# Mutating a minibinder against a PepSY domain-containing protein

The target was a PepSY domain-containing protein from a candidate division KSB1 bacterium.

Target sequence: MSAKYSCQIFFLVCAVLLSCAAEKPDTPASKDVAEQIARQQLSNGYVTSVKQVVDFGRLVYKVFVQNDSLAKRVTVDAATSRIIEIIDRTEELREAVAEGENVPHAICPIARAAAETKALQAVPGSIKRWKVLKENNRIIHKFDIATAEREEARIIVDDSTQEILAIEHSLPAR

Starting minibinder: QEEFDVDLTAEEIAEFYAEFEREYEERYGGYLSGDPEEQELIRERFFDEFIIRFQDRLDEENQ

This is the structural model for those sequences.
Amino acid sequence: MSAKYSCQIFFLVCAVLLSCAAEKPDTPASKDVAEQIARQQLSNGYVTSVKQVVDFGRLVYKVFVQNDSLAKRVTVDAATSRIIEIIDRTEELREAVAEGENVPHAICPIARAAAETKALQAVPGSIKRWKVLKENNRIIHKFDIATAEREEARIIVDDSTQEILAIEHSLPAR
Amino acid sequence: QEEFDVDLTAEEIAEFYAEFEREYEERYGGYLSGDPEEQELIRERFFDEFIIRFQDRLDEENQ
């Protein structure tokens, strides 16, 4: 029995098993990392919405990305940083364009962070969802914030002026 | 199929999964089922209950 052939057979089996294991790294993702992963799924892709949810017993980020012609929802496993699912959302992009709601470029990260800070100053809590869209020819941020008493508030912030345009309070649906 | 929002940092995610995996293994680690679908449903239910308790604990610590 040749040790050369035995080593090669063992190496090939190990390589296959290691390749399968390497497809599910045990590295948690932050929201920023999940957004970076999602942007890479489209040429010149930019993020327009993100949320962190538990879905089917997994903690995931659902990230909406688009470019000039395509849009996708990318689901990233928060525990492993692996992509679980990519769904074509280009029809929603076309609808947004037709209704004058599409944001045709990436949002400045500094402006987004400032808008988030404004929202949290107005309503302290946990940001559950973020979305950006165009409304009445203005780019606005929508932050959904969960407060300590089972309430949720939606804060609408103008991207360019950084003004809070609306605060909408609601109770979670039961 | 029940989706619900949470807000955990990367550090809290790591802590949660370390605790979840330890508790899940302790409670179900020797349990074998011939039905993979049933096993997944049990895991999902435990996961949902555990992450809610984890979030509640974090909220209490921040009071």

All structures and binding outcomes here were computed, and none was measured in an experiment.

## The N-terminal loop and the helices

The first mutant, D7N in the binder's N-terminal loop, was a better predicted binder and became the current lead. Both residues made a backbone hydrogen bond to target Q52 and rested against target S126. The swap removed a negative charge with little change in shape, but the contacts did not explain the gain.

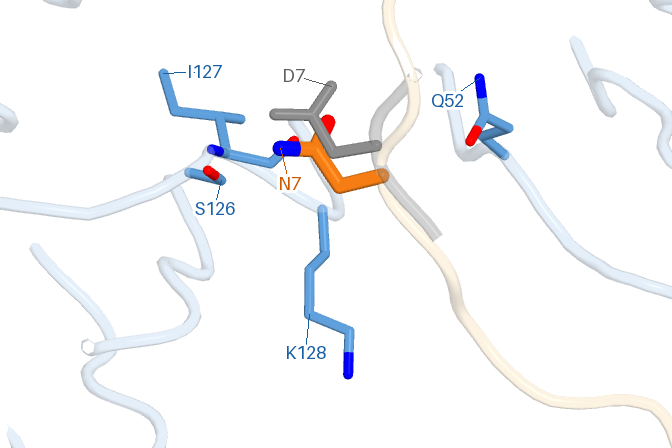
D7N beside target Q52, S126, I127 and K128, with the old side chain gray, the new one orange and target residues blue. The close-ups each come from a single predicted structure, whose polar contacts are dashed; the text counts only contacts that most of the models share.

V6A and L8Q in the loop, together with Y17A in helix 1, sent computed binding far down. In the lead, binder V6 and L8 hydrogen-bonded through their backbones to target Q52, while binder Y17 bonded to the backbone of target L59 and touched A79. The mutant could not be placed reliably on the target, and any of the three mutations may have been responsible.

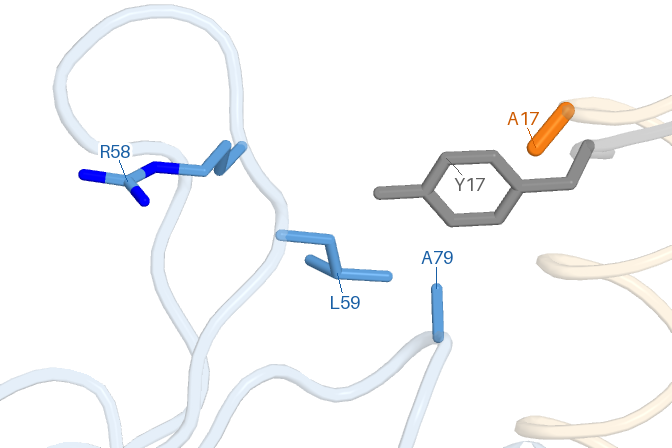
Y17A, overlaid on the lead's pose, near target R58, L59 and A79.

I52F, in helix 2, left computed binding about level and was not kept. Neither side chain had a consistent partner on the target. Elsewhere, binder V6 and L8 reached target L59 and binder N7 bonded to the backbone of target I127, while binder E44 left target G57, with no net benefit.

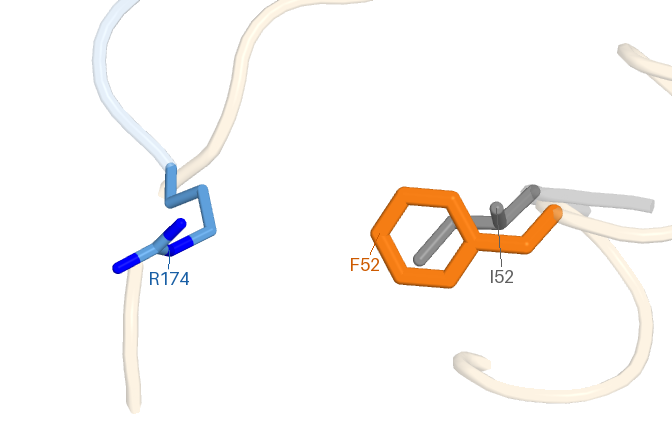
I52F with target R174.

Y17R in helix 1, with F47I and D59N in helix 2, made a much poorer predicted binder, with no dependable bound position. Binder Y17 had lain against target L59 and A79, and binder F47 against target V54, G57 and R58. Binder D59 had no regular contact, so losing the aromatic rings seemed the likelier cause, though the effects could not be separated.

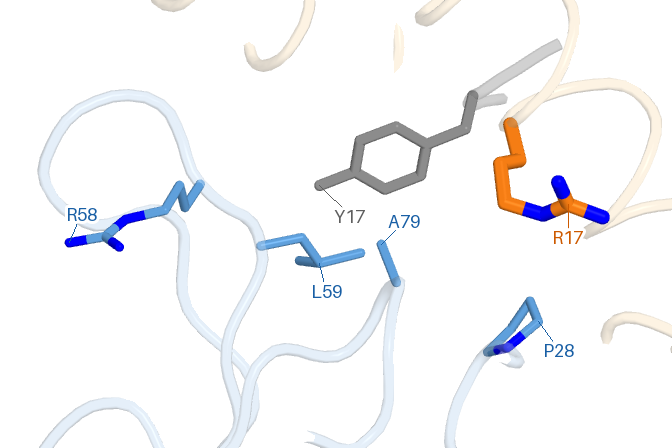
Y17R, superimposed on the lead's pose, with target P28, R58, L59 and A79.

With F47Y alone, the binder was predicted to bind far more weakly. Tyrosine adds only a hydroxyl to the ring that had covered target V54, G57 and R58, yet the binder's placement became uncertain. The site may have had little tolerance for extra length or polarity at the ring's tip.

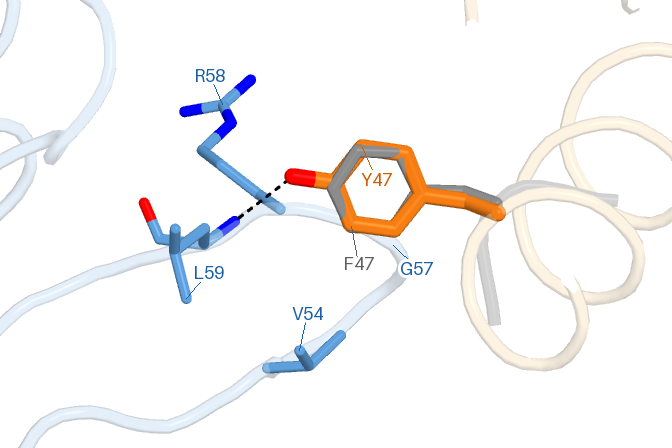
F47Y beside target V54, G57, R58 and L59.

Back in the loop, N7S lowered computed binding sharply. Serine kept the backbone bond to target Q52 and the contact with S126, and also touched target K128, while binder D56 gained a salt bridge to target R150. None of this explained the drop. Since serine is also neutral, asparagine's advantage was probably more than a lack of charge.

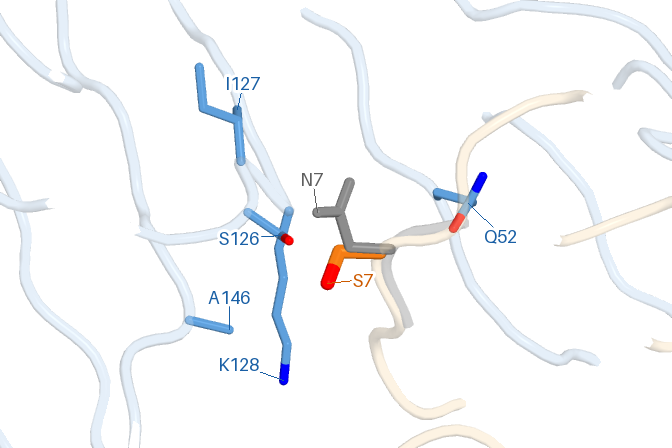
N7S among target Q52, S126, I127 and K128.

F47L, in helix 2, was a far poorer predicted binder than the current lead. Leucine still met target G57 but no longer reached V54 or R58, and binder I51 lost touch with target L59. Being hydrophobic was apparently not enough here, as the smaller, branched side chain covered less surface than the flat ring.

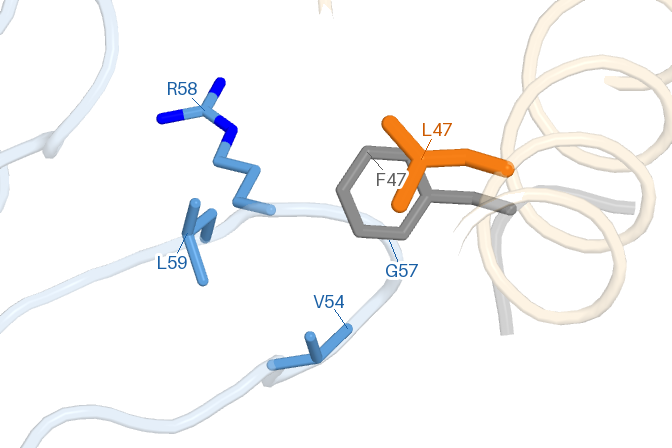
F47L next to target V54, G57, R58 and L59.

## The loop and the start of helix 1

Computed binding fell steeply with the loop mutations D5L and L8M plus D56E in helix 2, and no clear binding arrangement emerged. Binder D5 had formed a salt bridge with target R129, binder L8 had bonded to target Q52, and binder D56 had only grazed target R150. Leucine cannot form a salt bridge, which made D5L a plausible but unproven cause.

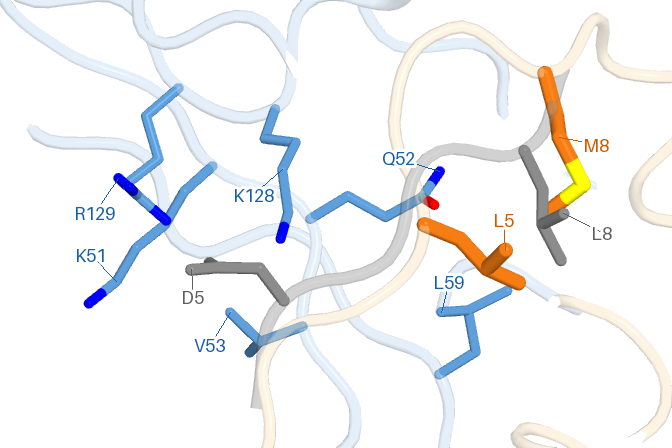
D5L and L8M, overlaid on the lead's pose, near target Q52, L59, K128 and R129.

A10P, at the start of helix 1, was predicted to bind more tightly and joined D7N in the current lead. Proline kept alanine's contact with target S30, while binder V6 gained target L59 and binder I13 gained target A79. Proline restricts the backbone and often suits a helix's first turn, so it may have steadied the junction with the loop.

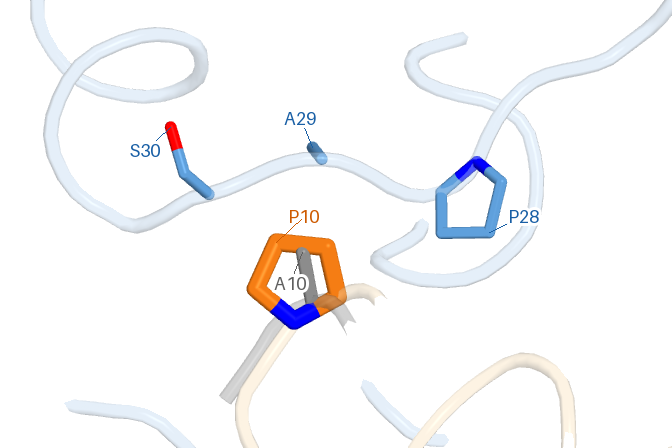
A10P beside target P28, A29 and S30.

The loop mutant F4L, V6A and L8I was a much poorer predicted binder, and its position on the target was unresolved. In the lead, binder F4 and V6 paired backbone to backbone with target V54 and Q52, much as neighboring strands do, and binder L8 also bonded to Q52. Such bonds need no particular side chain, so the loss may have come from altered packing around target V54 and L59.

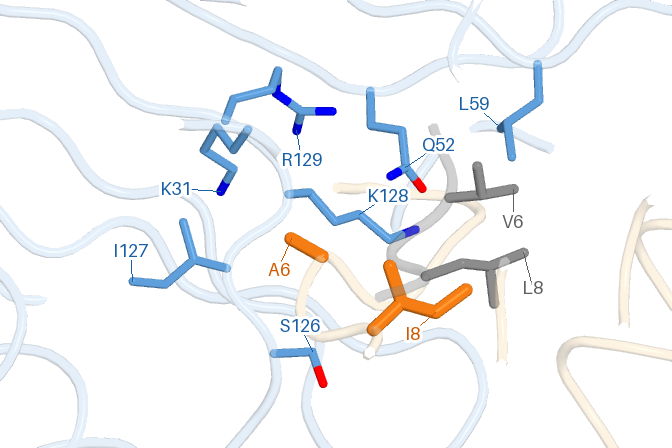
V6A and L8I, set onto the lead's pose, with nearby target residues including Q52, L59 and S126.

## Along the target strand and its turn at G57

F47Y, now on the lead containing P10, took computed binding far down again. This time the ring stayed against target V54, G57 and R58, and the tyrosine hydrogen-bonded to the backbone of target L59. Binder Y17 lost its own bond to that backbone, and the loop lost some packing against target V53 and R129. The two tyrosines may have competed, so the new hydrogen bond came at the cost of an existing one.

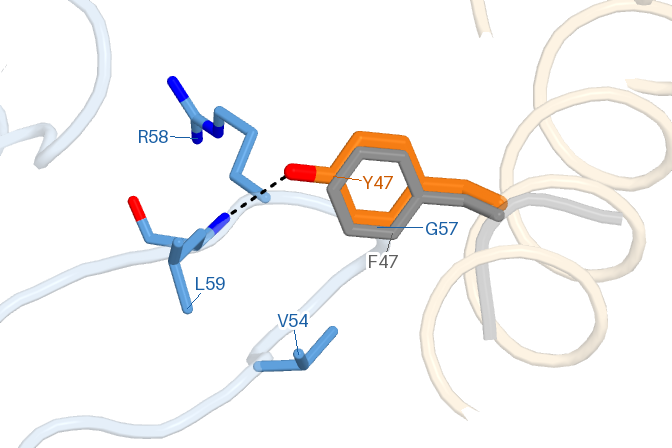
F47Y with target V54, G57, R58 and L59.

Combining I13V in helix 1 with E44K and F47Y in helix 2 gave a mutant predicted to bind much more weakly, with no trustworthy placement. Binder I13 had nestled among target P28, L59, A78 and A79, and binder E44 had leaned on target F56 and G57. F47Y had been damaging alone, so the result said little about the shorter valine or the reversed charge.

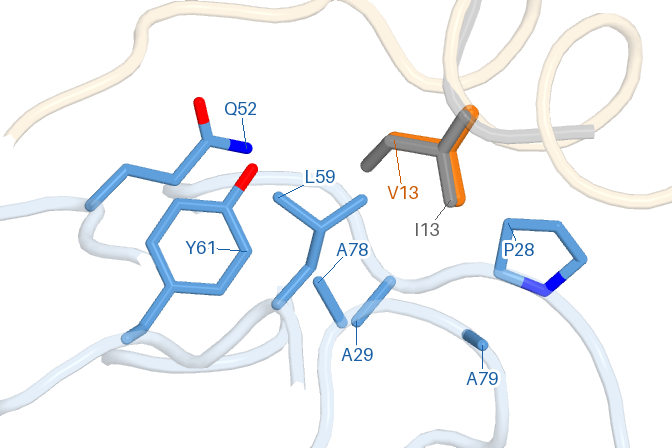
I13V among target P28, L59, A78 and A79.

D5F, in the loop, made a far poorer predicted binder. Aspartate had lain against target K128 and R129 and paired with the arginine's charge, whereas the phenylalanine mutant found no settled position. This positively charged patch probably needed an acidic partner, a reading that also fit the earlier mutant containing D5L.

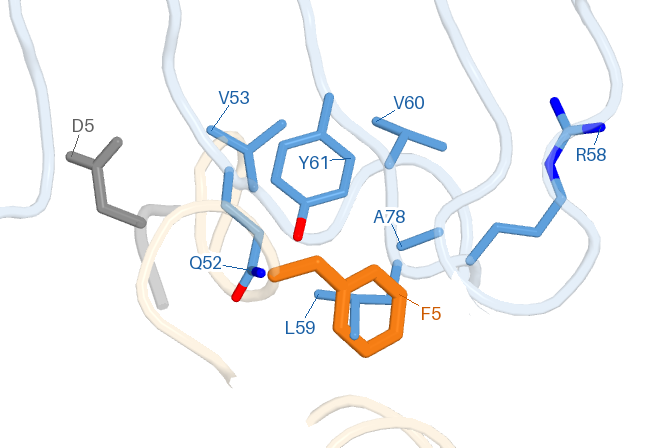
D5F, overlaid on the lead's pose, with target residues including Q52, V53 and L59.

Computed binding was essentially unchanged by E44V in helix 2, and the lead stayed as it was. Valine met target F56 and G57 just as glutamate had, suggesting that this contact did not depend on a negative charge.

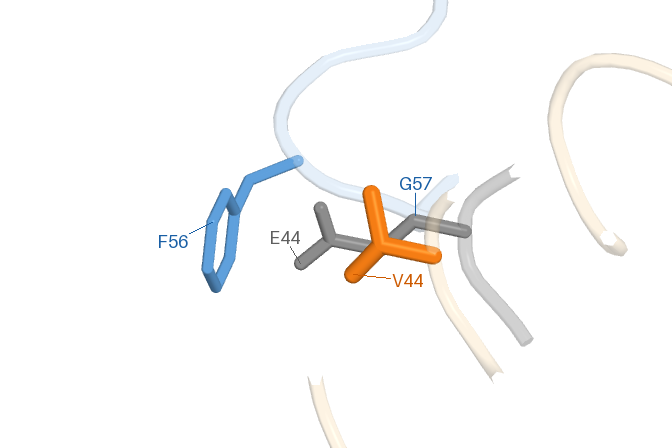
E44V beside target F56 and G57.

The loop mutant V6T was predicted to bind about as well as the lead and was not carried forward. Threonine preserved the backbone pairing with target Q52 and the contact with L59. It added a hydrogen bond to Q52 but gave up packing against target Q52, V53 and V54, and binder D5 came near the like-charged target E152. Gains and losses may have canceled for a side chain so close to valine in shape.

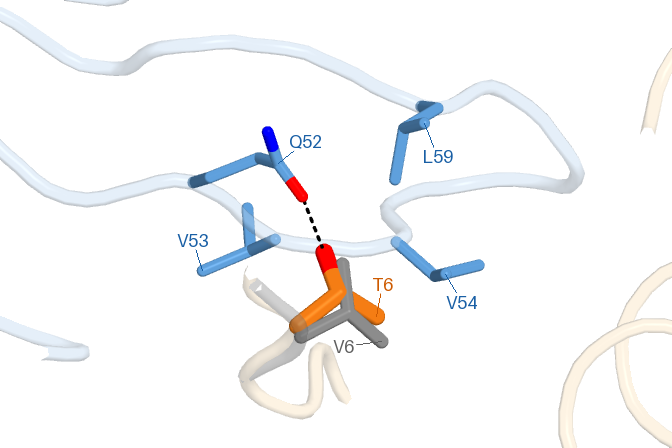
V6T alongside target Q52, V53, V54 and L59.

F4W and V6Y in the loop, with F47Y in helix 2, produced a large fall in computed binding and left the complex poorly defined. All three original residues had touched target V54, so larger replacements may have crowded it. However, F47Y alone could have accounted for the result.

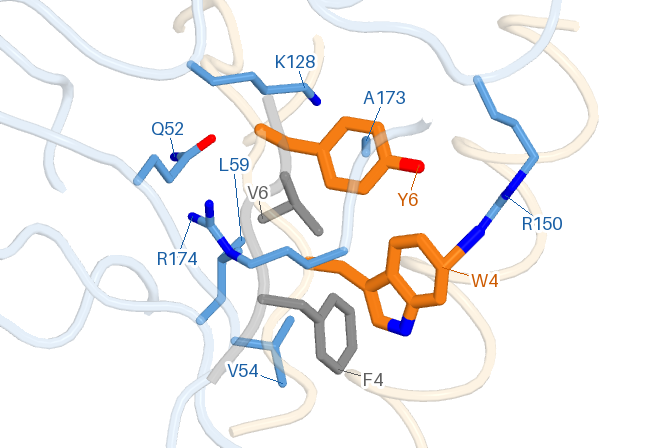
V6Y and F4W with target residues including Q52, V54 and L59.

## The charged patches and helix 2

D5E in the loop, with E44Q and L58V in helix 2, raised computed binding, and all three entered the current lead. Binder E5 kept the salt bridge to target R129 and the contact with K128, and also reached target V53, though it sat near the negative target E152. Binder Q44 stayed on target F56 and G57, binder position 58 had no lasting contact before or after, and binder V6 lost target V53 and L59. Glutamate's longer reach may have helped, but none of these mutations was tested alone.

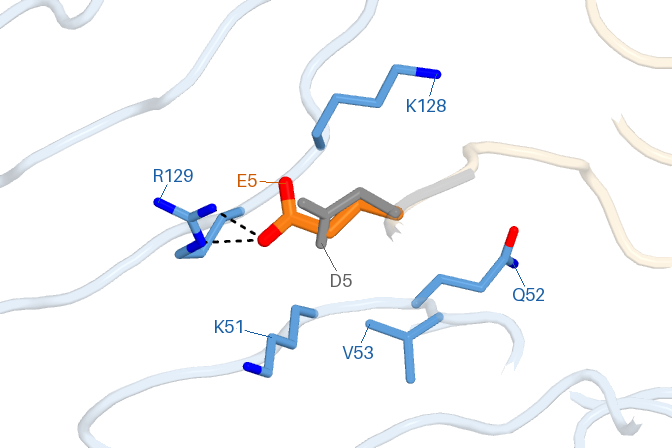
D5E near target V53, K128 and R129.

F47N, in helix 2, was predicted to bind far more weakly than this new lead. A small polar amide replaced the ring that had spanned target V54, G57 and R58, and the binder could no longer be positioned with confidence. Together with the leucine and tyrosine results, this suggested that both the ring's size and its nonpolar character mattered.

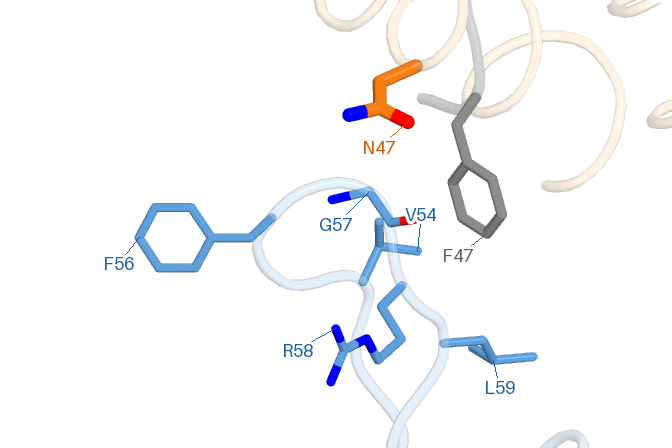
F47N, superimposed on the lead's pose, with target V54, F56, G57, R58 and L59.

E3N in the loop, P10V in helix 1 and F47Q in helix 2 together made a much poorer predicted binder, whose bound arrangement was uncertain. Binder E3 had formed salt bridges with target K51 and K62, and binder P10 had rested on target P28, A29 and S30. That charge, the proline and the ring of binder F47 all went at once, so no single loss could be blamed.

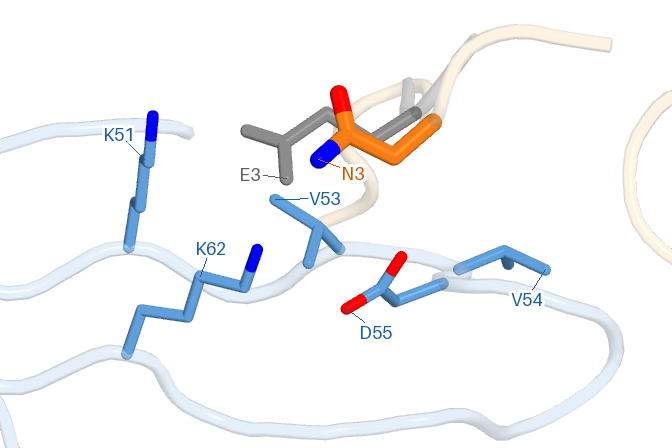
E3N near target K51, V53, D55 and K62.

## What this target wants from a binder

The best design overall carried D5E, D7N, A10P, E44Q and L58V. It was a far better predicted binder than the starting design, and its interface was modelled with confidence.

Final minibinder: QEEFEVNLTPEEIAEFYAEFEREYEERYGGYLSGDPEEQELIRQRFFDEFIIRFQDRVDEENQ

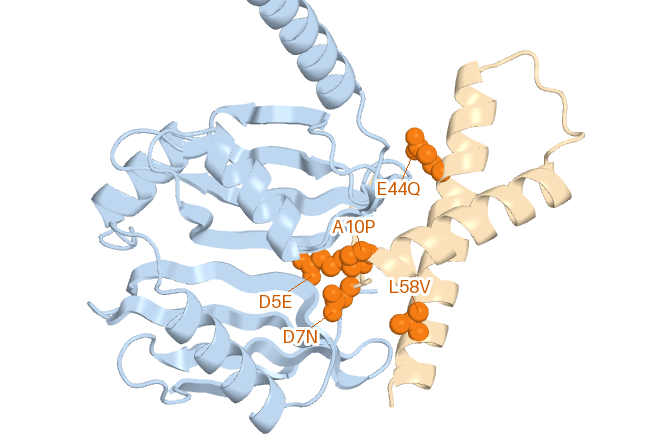
The final complex, with the target pale blue, the binder pale orange and side chains that differ from the start as orange spheres.

The predictions favored a binder loop running along the target strand, with F4, V6 and L8 making backbone hydrogen bonds to target V54 and Q52. Compact, branched valine or threonine suited binder position 6. Acidic residues at binder positions 3 and 5 met the target's positive charges, at K51 and K62 on one side and R129 on the other. Asparagine was preferred over aspartate and serine at position 7, and proline over alanine at position 10.

On the helices, the favored design kept binder I13, Y17 and I51 around target L59, with Y17 bonded to its backbone, although none of these was mutated alone. Binder position 44 accepted glutamate, valine or glutamine. The clearest preference was for phenylalanine at binder position 47, over target V54, G57 and R58. The predictions argued against a smaller or more polar residue there, against a hydrophobic residue at position 5, and against replacing several of the interface's hydrophobic side chains at once.